Swaps in a minibinder against a PepSY-like domain

The target is a putative beta-lactamase-inhibitor-like PepSY-like domain-containing protein from Flavobacteriales. The site combines a loop bearing a tryptophan and a phenylalanine with an acidic surface of strands and a short helix. All structures and binding effects described here are computed predictions, not measurements.

Target sequence: MKTVTFLVAVLLGTASLFAQDMAESQVPSVVLNTFKKDFPKASDVEWERHGEQYNVEFEIGWFNDYEAWFDQSGKMIKYSEEISESDIPQAIKETIKTQFVDYSIDDAKKFTENKTESFWVEIEKGNDERHLHFSADGQLIQNK

Starting binder, 63 residues: QRRRPDWTKPEREEANELMDEIVEAMQEAGVSEELQEAVIELVKTSPFIDSDIMRALLELIRQ

The two are predicted to dock like this:
């Protein structure tokens, strides 16, 4: 009885250790310092390693969700803000309406890279889900 | 994470300010930290709580 209880507790404890994403202590100091400088009011911060880049998800204020990507030198490559359908440029909504008939918009994000804005939009029709990327003028960009 | 109604960016910024005021009002009224956290979680996670409801909540707390 107590031996089985001890073994289960050890397994649960070790699983918790391996389930952790990238802890803040594992992020290079130069990346952390740049992140804190660029987003001093960030909260709910979660880090991941994406190949040679560092991805961070965070909030600013109570209702604004963000992501950012940094290289190993601490340079911010790009960032995104989750946006509502109302914030999507009308040109993009018209493209979706005409080229993806009967799809609904489920999610949207605005990306900023080198001062250029672009838009990721998740659309759905029944079981068919698509992830589209657009320039601000409504042109579809092949993207992942 | 269904945190908000379909807010434009200005409306979301106003909602952020309202939440700051709600938290401040709860602290001034002596609301327990446990209850403050519950209210914050409710407002953050309920998509039907819009700015009008947040203003009504703020007014109620300040009575």
């Amino acid at each position: 009885m107590k031996t089985v209880t001890f073994l289960v507790a050890v397994l649960l404890g070790t699983a918790s250790l391996f389930a952790q994403d990238m802890a803040e202590s594992q992020v290079p100091s130069v990346v952390l310092n740049t992140f804190k400088k660029d987003f001093p009011k960030a909260s709910d911060v979660e880090w991941e390693r994406h190949g040679e880049q560092y991805n961070v998800e965070f909030e600013i204020g109570w209702f604004n969700d963000y992501e950012a990507w940094f290289d190993q030198s601490g340079k911010m490559i790009k960032y995104s803000e989750e946006i509502s359908e109302s914030d999507i440029p009308q040109a993009i909504k018209e493209t979706i309406k005409t080229q993806f008939v009967d799809y609904s918009i489920d999610d949207a994000k605005k990306f900023t890279e080198n001062k250029t804005e672009s838009f990721w939009v998740e659309i759905e029709k029944g079981n068919d889900e698509r992830h589209l990327h657009f320039s601000a003028d409504g042109q579809l960009i092949q993207n992942k | 994470q269904r945190r908000r109604p379909d807010w434009t960016k200005p409306e979301r910024e106003e909602a952020n300010e309202l939440m700051d005021e709600i938290v401040e009002a709860m602290q001034e009224a002596g609301v327990s930290e446990e209850l403050q956290e519950a209210v914050i979680e409710l407002v953050k996670t309920s998509p039907f709580i819009d700015s009008d409801i947040m203003r009504a909540l703020l007014e109620l707390i300040r009575q």

The binder has an N-terminal loop and three helices. Each variant is made from, and compared with, the best design so far, which I call the reference. Swapped positions always belong to the binder.

We begin with Q to T at position 1, N to S at 16 and M to W at 19. Q1 has no stable contact. In helix 1, N16 hydrogen-bonds to target N64 and the backbone of W62 and F63, while M19 lies against both aromatics. Predicted binding falls sharply, and the binder cannot be placed reliably. Serine may be too short or tryptophan too bulky, but their effects cannot be separated.

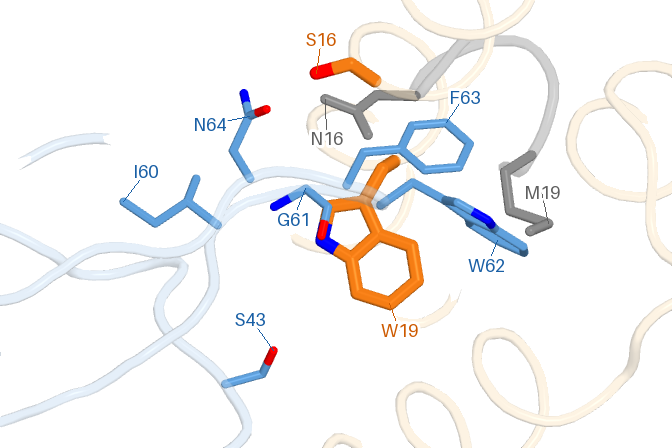
N to S at 16 and M to W at 19 near target W62, F63 and N64, with old side chains gray, new ones orange and target residues blue. Here and below, any dashes link polar atoms that lie close in one sampled model; the text follows the consensus of the predictions, so the two can differ.

Next come Q to N at position 1, N to E at 16 and M to V at 54, where the helix 3 methionine touches target F63. Estimated binding is greatly diminished, with no dependable placement. Losing the N16 amide or the reach of M54 could each be responsible.

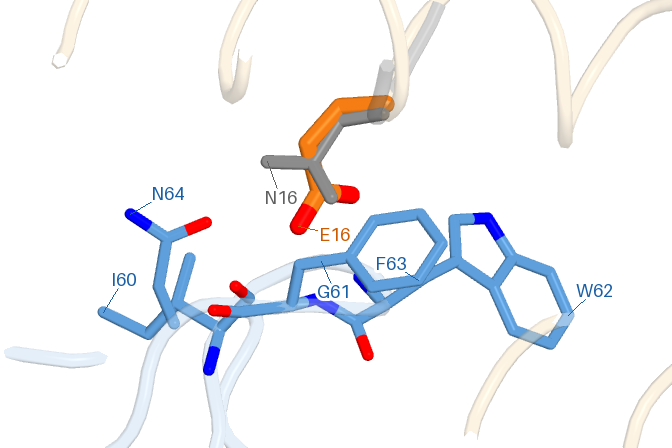
N to E at 16, overlaid on the earlier pose, near target W62, F63 and N64.

R to Y at position 12 replaces a helix 1 arginine that rests against target F63 and N64 and pairs with D87. This loosens the predicted grip and leaves the pose uncertain. A positive charge probably suits this acidic neighborhood better.

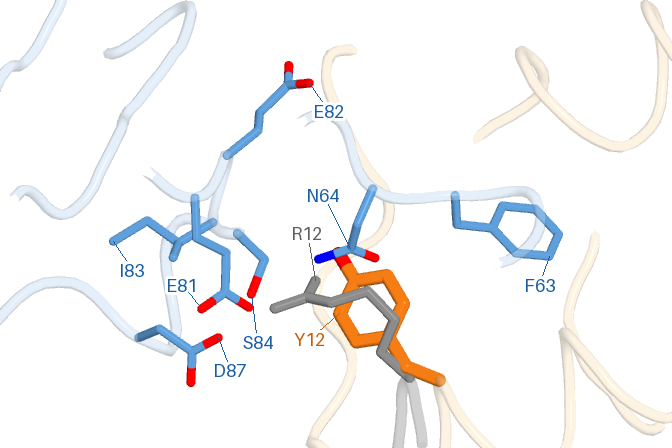
R to Y at 12 among target F63, N64, E82 and D87.

In the N-terminal loop, D to R at position 6 comes with W to F at 7. D6 hydrogen-bonds along target S84 to S86, while W7 touches target F63 and makes a backbone hydrogen bond to S84. Modeled binding weakens, and no clear pose emerges. Arginine may be a poor substitute for a short hydrogen-bond acceptor, though either swap could contribute.

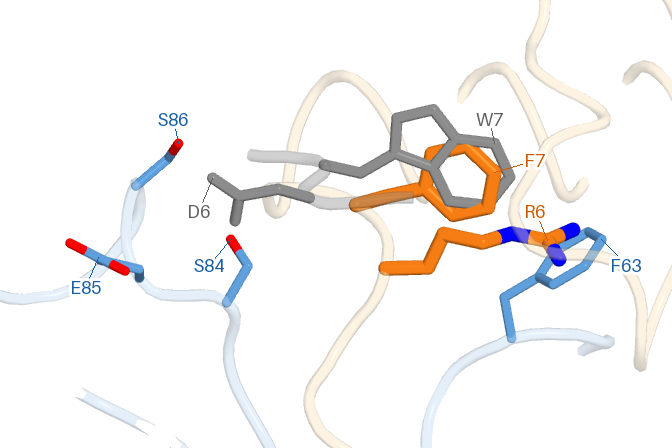
D to R at 6 and W to F at 7, overlaid on the earlier pose, with target F63 and S84 to S86.

T to S at position 8 trims a loop residue that grazes target S84, S86 and D87. The modeled complex suggests about the same binding, so the reference stays. Serine grazes the same residues. Binder R12 gains a salt bridge to target E81 while binder D6 loses its bonds to target S86, changes that may offset each other.

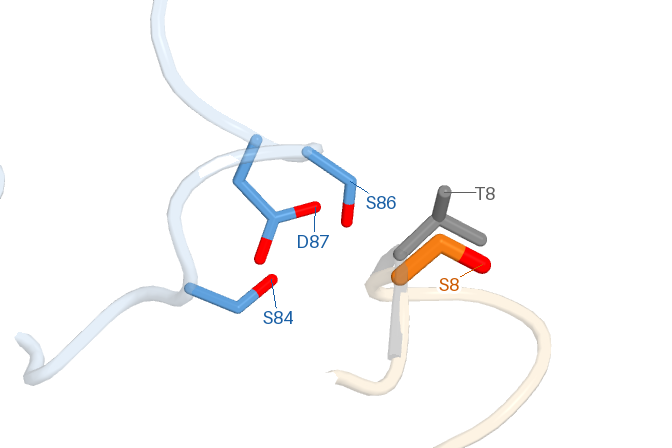
T to S at 8 beside target S84, S86 and D87.

Now W to F at position 7 comes alone, at the residue contacting target F63 and S84. It produces weaker predicted binding. Phenylalanine still meets F63, but neither it nor binder D6 bonds to S84, and binder R4 leaves F63. The smaller ring seems to change how the loop sits.

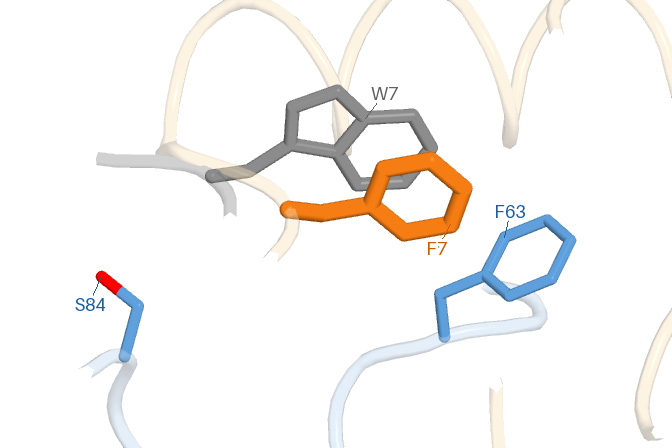
W to F at 7 with target F63 and S84.

W to F at position 7 is then combined with K to L at 9 and E to Y at 41. K9, in helix 1, pairs with target E81 and makes a backbone hydrogen bond to D87, but sits near the target's positive K110. E41, in helix 2, has no lasting contact. Predicted binding improves, and this becomes the reference.

L9 keeps the backbone bond and nestles against target E81, I83 and D87, while binder R4 gains a salt bridge to target E82. F7 still touches target F63, and Y41 stays off the interface. I suspect leucine helps by adding nonpolar contact and removing repulsion, but this variant does not isolate it.

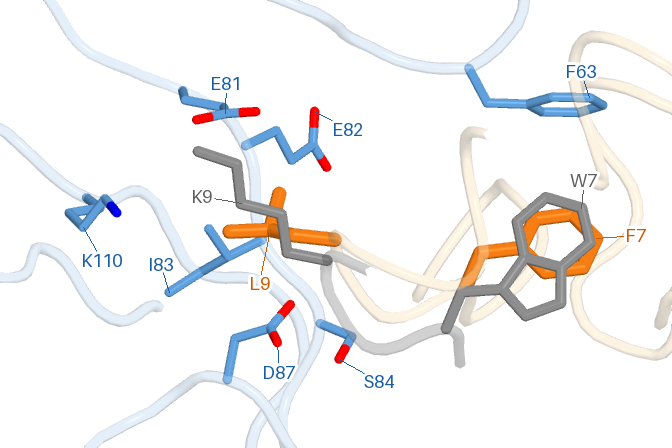
K to L at 9 and W to F at 7 with target F63, E81, I83, D87 and K110.

D to R at position 6 is paired with L to I at 9. D6 now only brushes target S84 and E85, while L9 lies against target E81, I83 and D87. Estimated binding drops steeply, without a trustworthy pose. Isoleucine's branch near the backbone may fit badly, or arginine may disturb the loop.

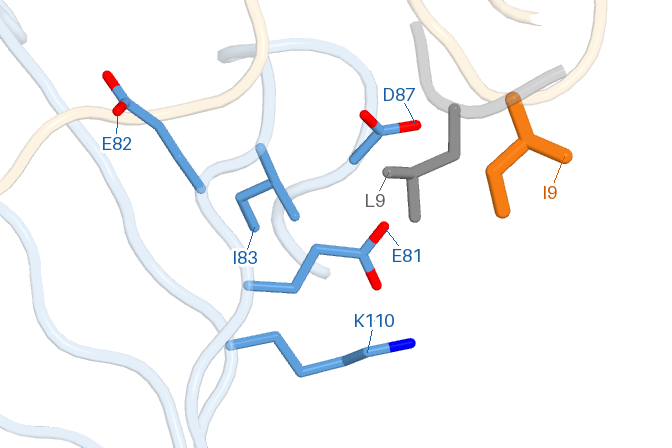
L to I at 9, overlaid on the earlier pose, near target E81, I83 and D87.

F to W at position 7 and L to K at 9 restore starting residues at the contacts with target F63 and I83. With them comes R to L at 12, whose arginine now bonds to the backbone of target F63 and E82. The predicted grip loosens and the pose shifts. W7 regains its bond to target S84, but K9 only skims target D87, and L12 touches target F63 and N64 without hydrogen bonds. Either loss could matter.

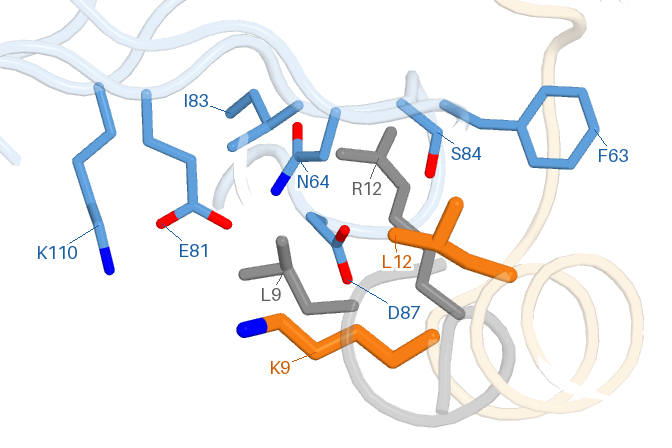
R to L at 12 and L to K at 9 with target F63, N64, I83 and D87.

A to R at position 15 enlarges a helix 1 residue facing target F63. Modeled binding becomes much weaker. Arginine still touches F63, but binder F7 loses that contact and binder R12 loses its bond to the F63 backbone. The long side chain probably crowds its neighbors.

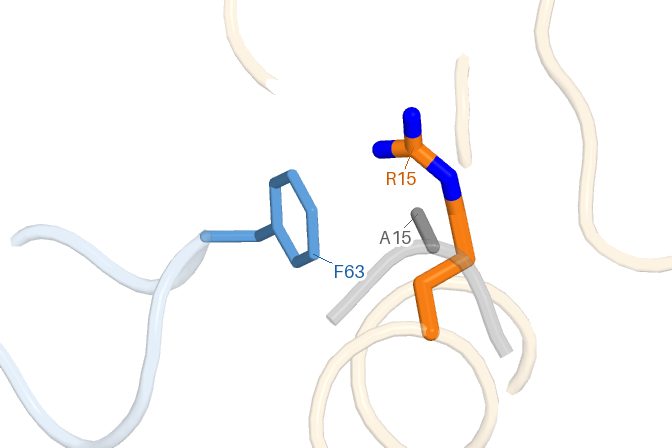
A to R at 15 beside target F63.

The next variant has Q to H at position 1, F to Y at 7 and M to V at 19. Q1 brushes target D106 and E124, F7 meets target F63, and M19 spans target W62 and F63. The model suggests far weaker binding. H1 has no persistent contact, while Y7 and V19 keep their partners. Binder V43 loses target F63, hinting at a poorer fit around that ring, though no single swap can be blamed.

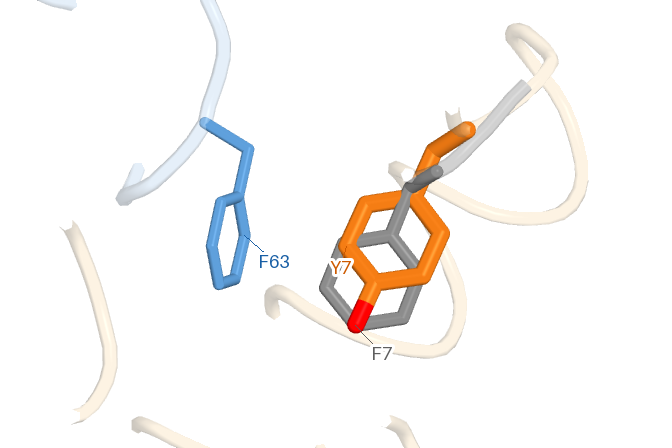
F to Y at 7 beside target F63, with the old binder overlaid on the new pose.

R to M at position 4 changes the loop arginine that lies against target E82 and pairs with its charge. The result is much weaker predicted binding. Methionine only grazes target F63 and D65, and binder R12 loses its bond to the F63 backbone. The charge likely helps anchor the loop.

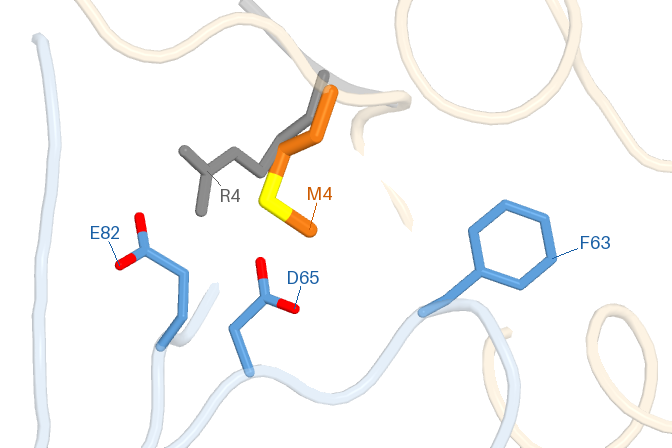
R to M at 4 with target F63, D65 and E82.

L to Q at position 35, in helix 2, comes with D to N at 50, in a loop. Neither original residue has a stable target contact. Predicted binding improves, and both swaps enter the reference. The new residues also stay off the interface, so contacts do not explain the gain.

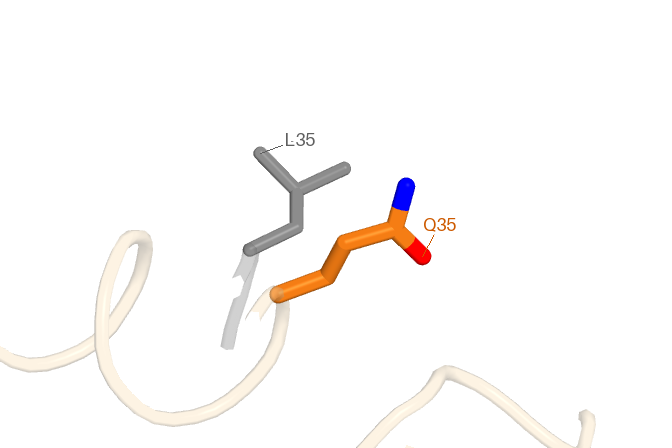
L to Q at 35, with no target residue close enough to draw.

T to S at position 8 returns on this reference, where threonine still skims target S84, S86 and D87. Estimated binding rises, and serine is carried forward. Its contacts are unchanged and offer no explanation. Since the swap was neutral earlier, its value apparently depends on the surrounding sequence.

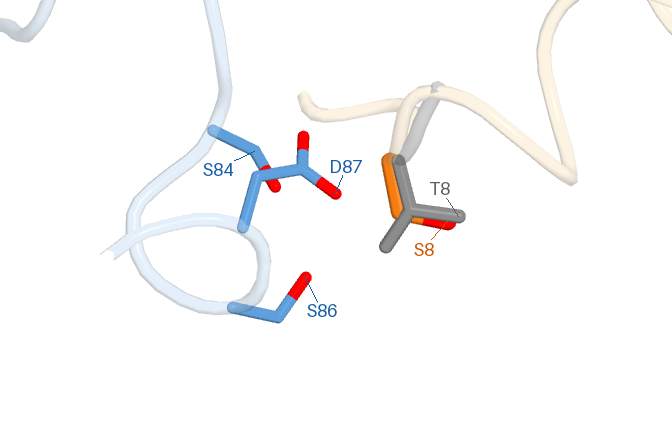
T to S at 8 near target S84, S86 and D87.

M to V at positions 19 and 54 changes two residues touching target F63, with M19 also touching target W62. The predicted grip loosens greatly, and the binder finds no reliable placement. Valine is shorter and less favorable in helices, so the pair may fail to enclose the rings.

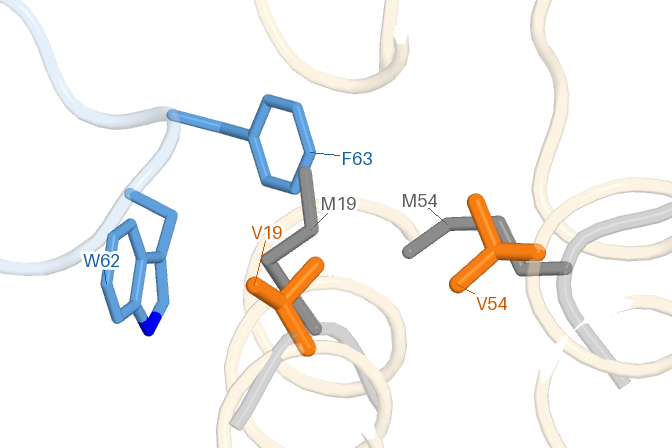
M to V at 19 and 54 around target W62 and F63.

Then come R to P at position 2, R to L at 12 and S to L at 51. Both arginines now form salt bridges with target E82, and R12 also bonds to the target backbone. S51, in helix 3, has no regular partner. Modeled binding is far weaker. P2 and L51 make no steady contact, and L12 retains only its packing against target F63 and N64. Losing positive charge at E82 is a plausible cause.

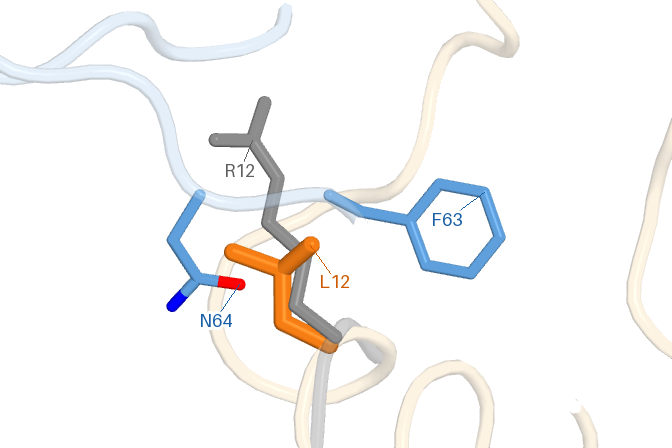
R to L at 12 with target F63 and N64, the old binder overlaid on the new pose.

Another variant combines R to H at position 2, D to F at 20 and K to V at 44. R2 pairs with target E82, D20 hydrogen-bonds to target W62, and K44, in helix 2, touches W62 and pairs with target E59. The modeled complex suggests a large loss of binding. F20 and V44 both touch W62, but the original polar interactions vanish, as do the salt bridges of binder R4. Added nonpolar contact apparently does not compensate.

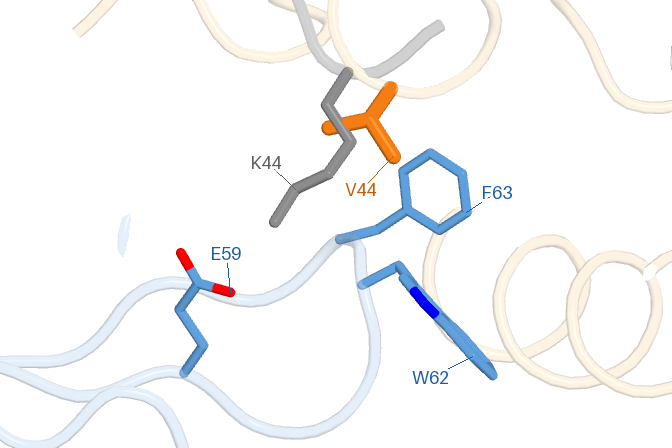
K to V at 44 with target E59, W62 and F63.

N to F at position 16 replaces the asparagine that sits against target G61 and hydrogen-bonds along W62 to N64. This produces much weaker predicted binding and no credible pose. Phenylalanine is bulkier and cannot make those side-chain bonds. A need for a compact amide would also fit the earlier serine and glutamate variants.

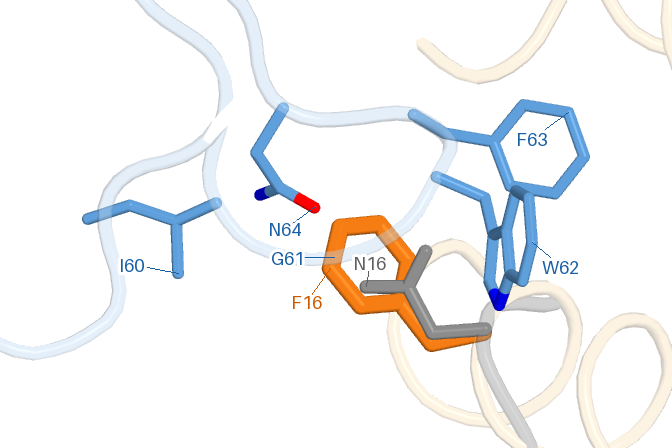
N to F at 16, overlaid on the earlier pose, beside target G61 to N64.

L to K at position 9 reverts just the leucine lying against target E81, I83 and D87. Predicted binding falls sharply. Lysine keeps only the backbone bond to D87, and binder R12 turns from target E82 toward E81 and D87. Leucine thus seems both to supply packing and to help position R12.

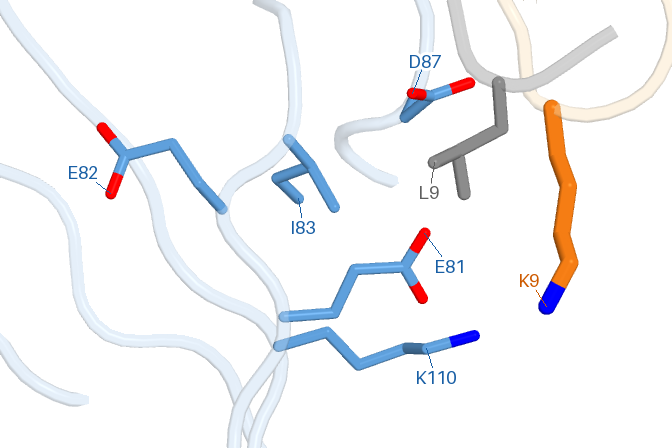
L to K at 9 among target E81, E82, I83, D87 and K110.

The best design carries W to F at position 7, T to S at 8, K to L at 9, L to Q at 35, E to Y at 41 and D to N at 50. It is predicted to bind far better than the start, with a confidently modeled interface.

Final sequence: QRRRPDFSLPEREEANELMDEIVEAMQEAGVSEEQQEAVIYLVKTSPFINSDIMRALLELIRQ

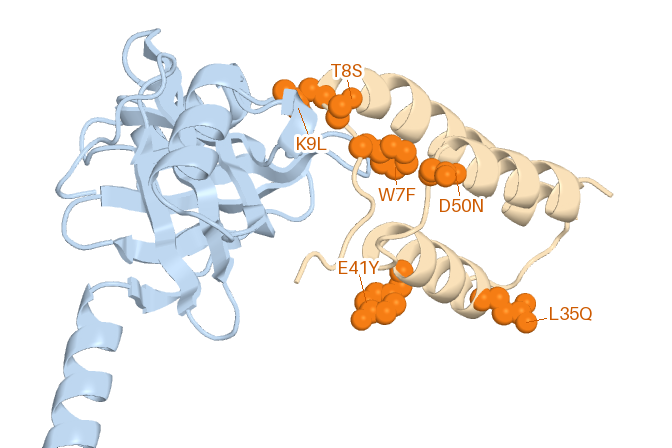
The final complex, with the target pale blue, the binder pale orange and side chains that differ from the start as orange spheres.

The predictions favor a binder that wraps target W62 and F63 in fitted nonpolar side chains. Binder F7, A15, M19, V43 and M54 surround F63, while M19, V23, I40 and K44 meet W62. They favor a small residue at 15 and asparagine at 16 to bond along the target loop. The methionines, D20 and K44 also look worth keeping, although they were changed only in combinations.

On the acidic surface, the predictions favor arginines at 4 and 12, and probably 2, around target E82, but leucine at 9, near target I83 and K110. Serine at 8 helps only in context, and phenylalanine at 7 is unfavorable alone despite appearing in the best design. They argue against bulk at 15 or 16, shortening both methionines, lysine at 9, and trading salt bridges for nonpolar contact.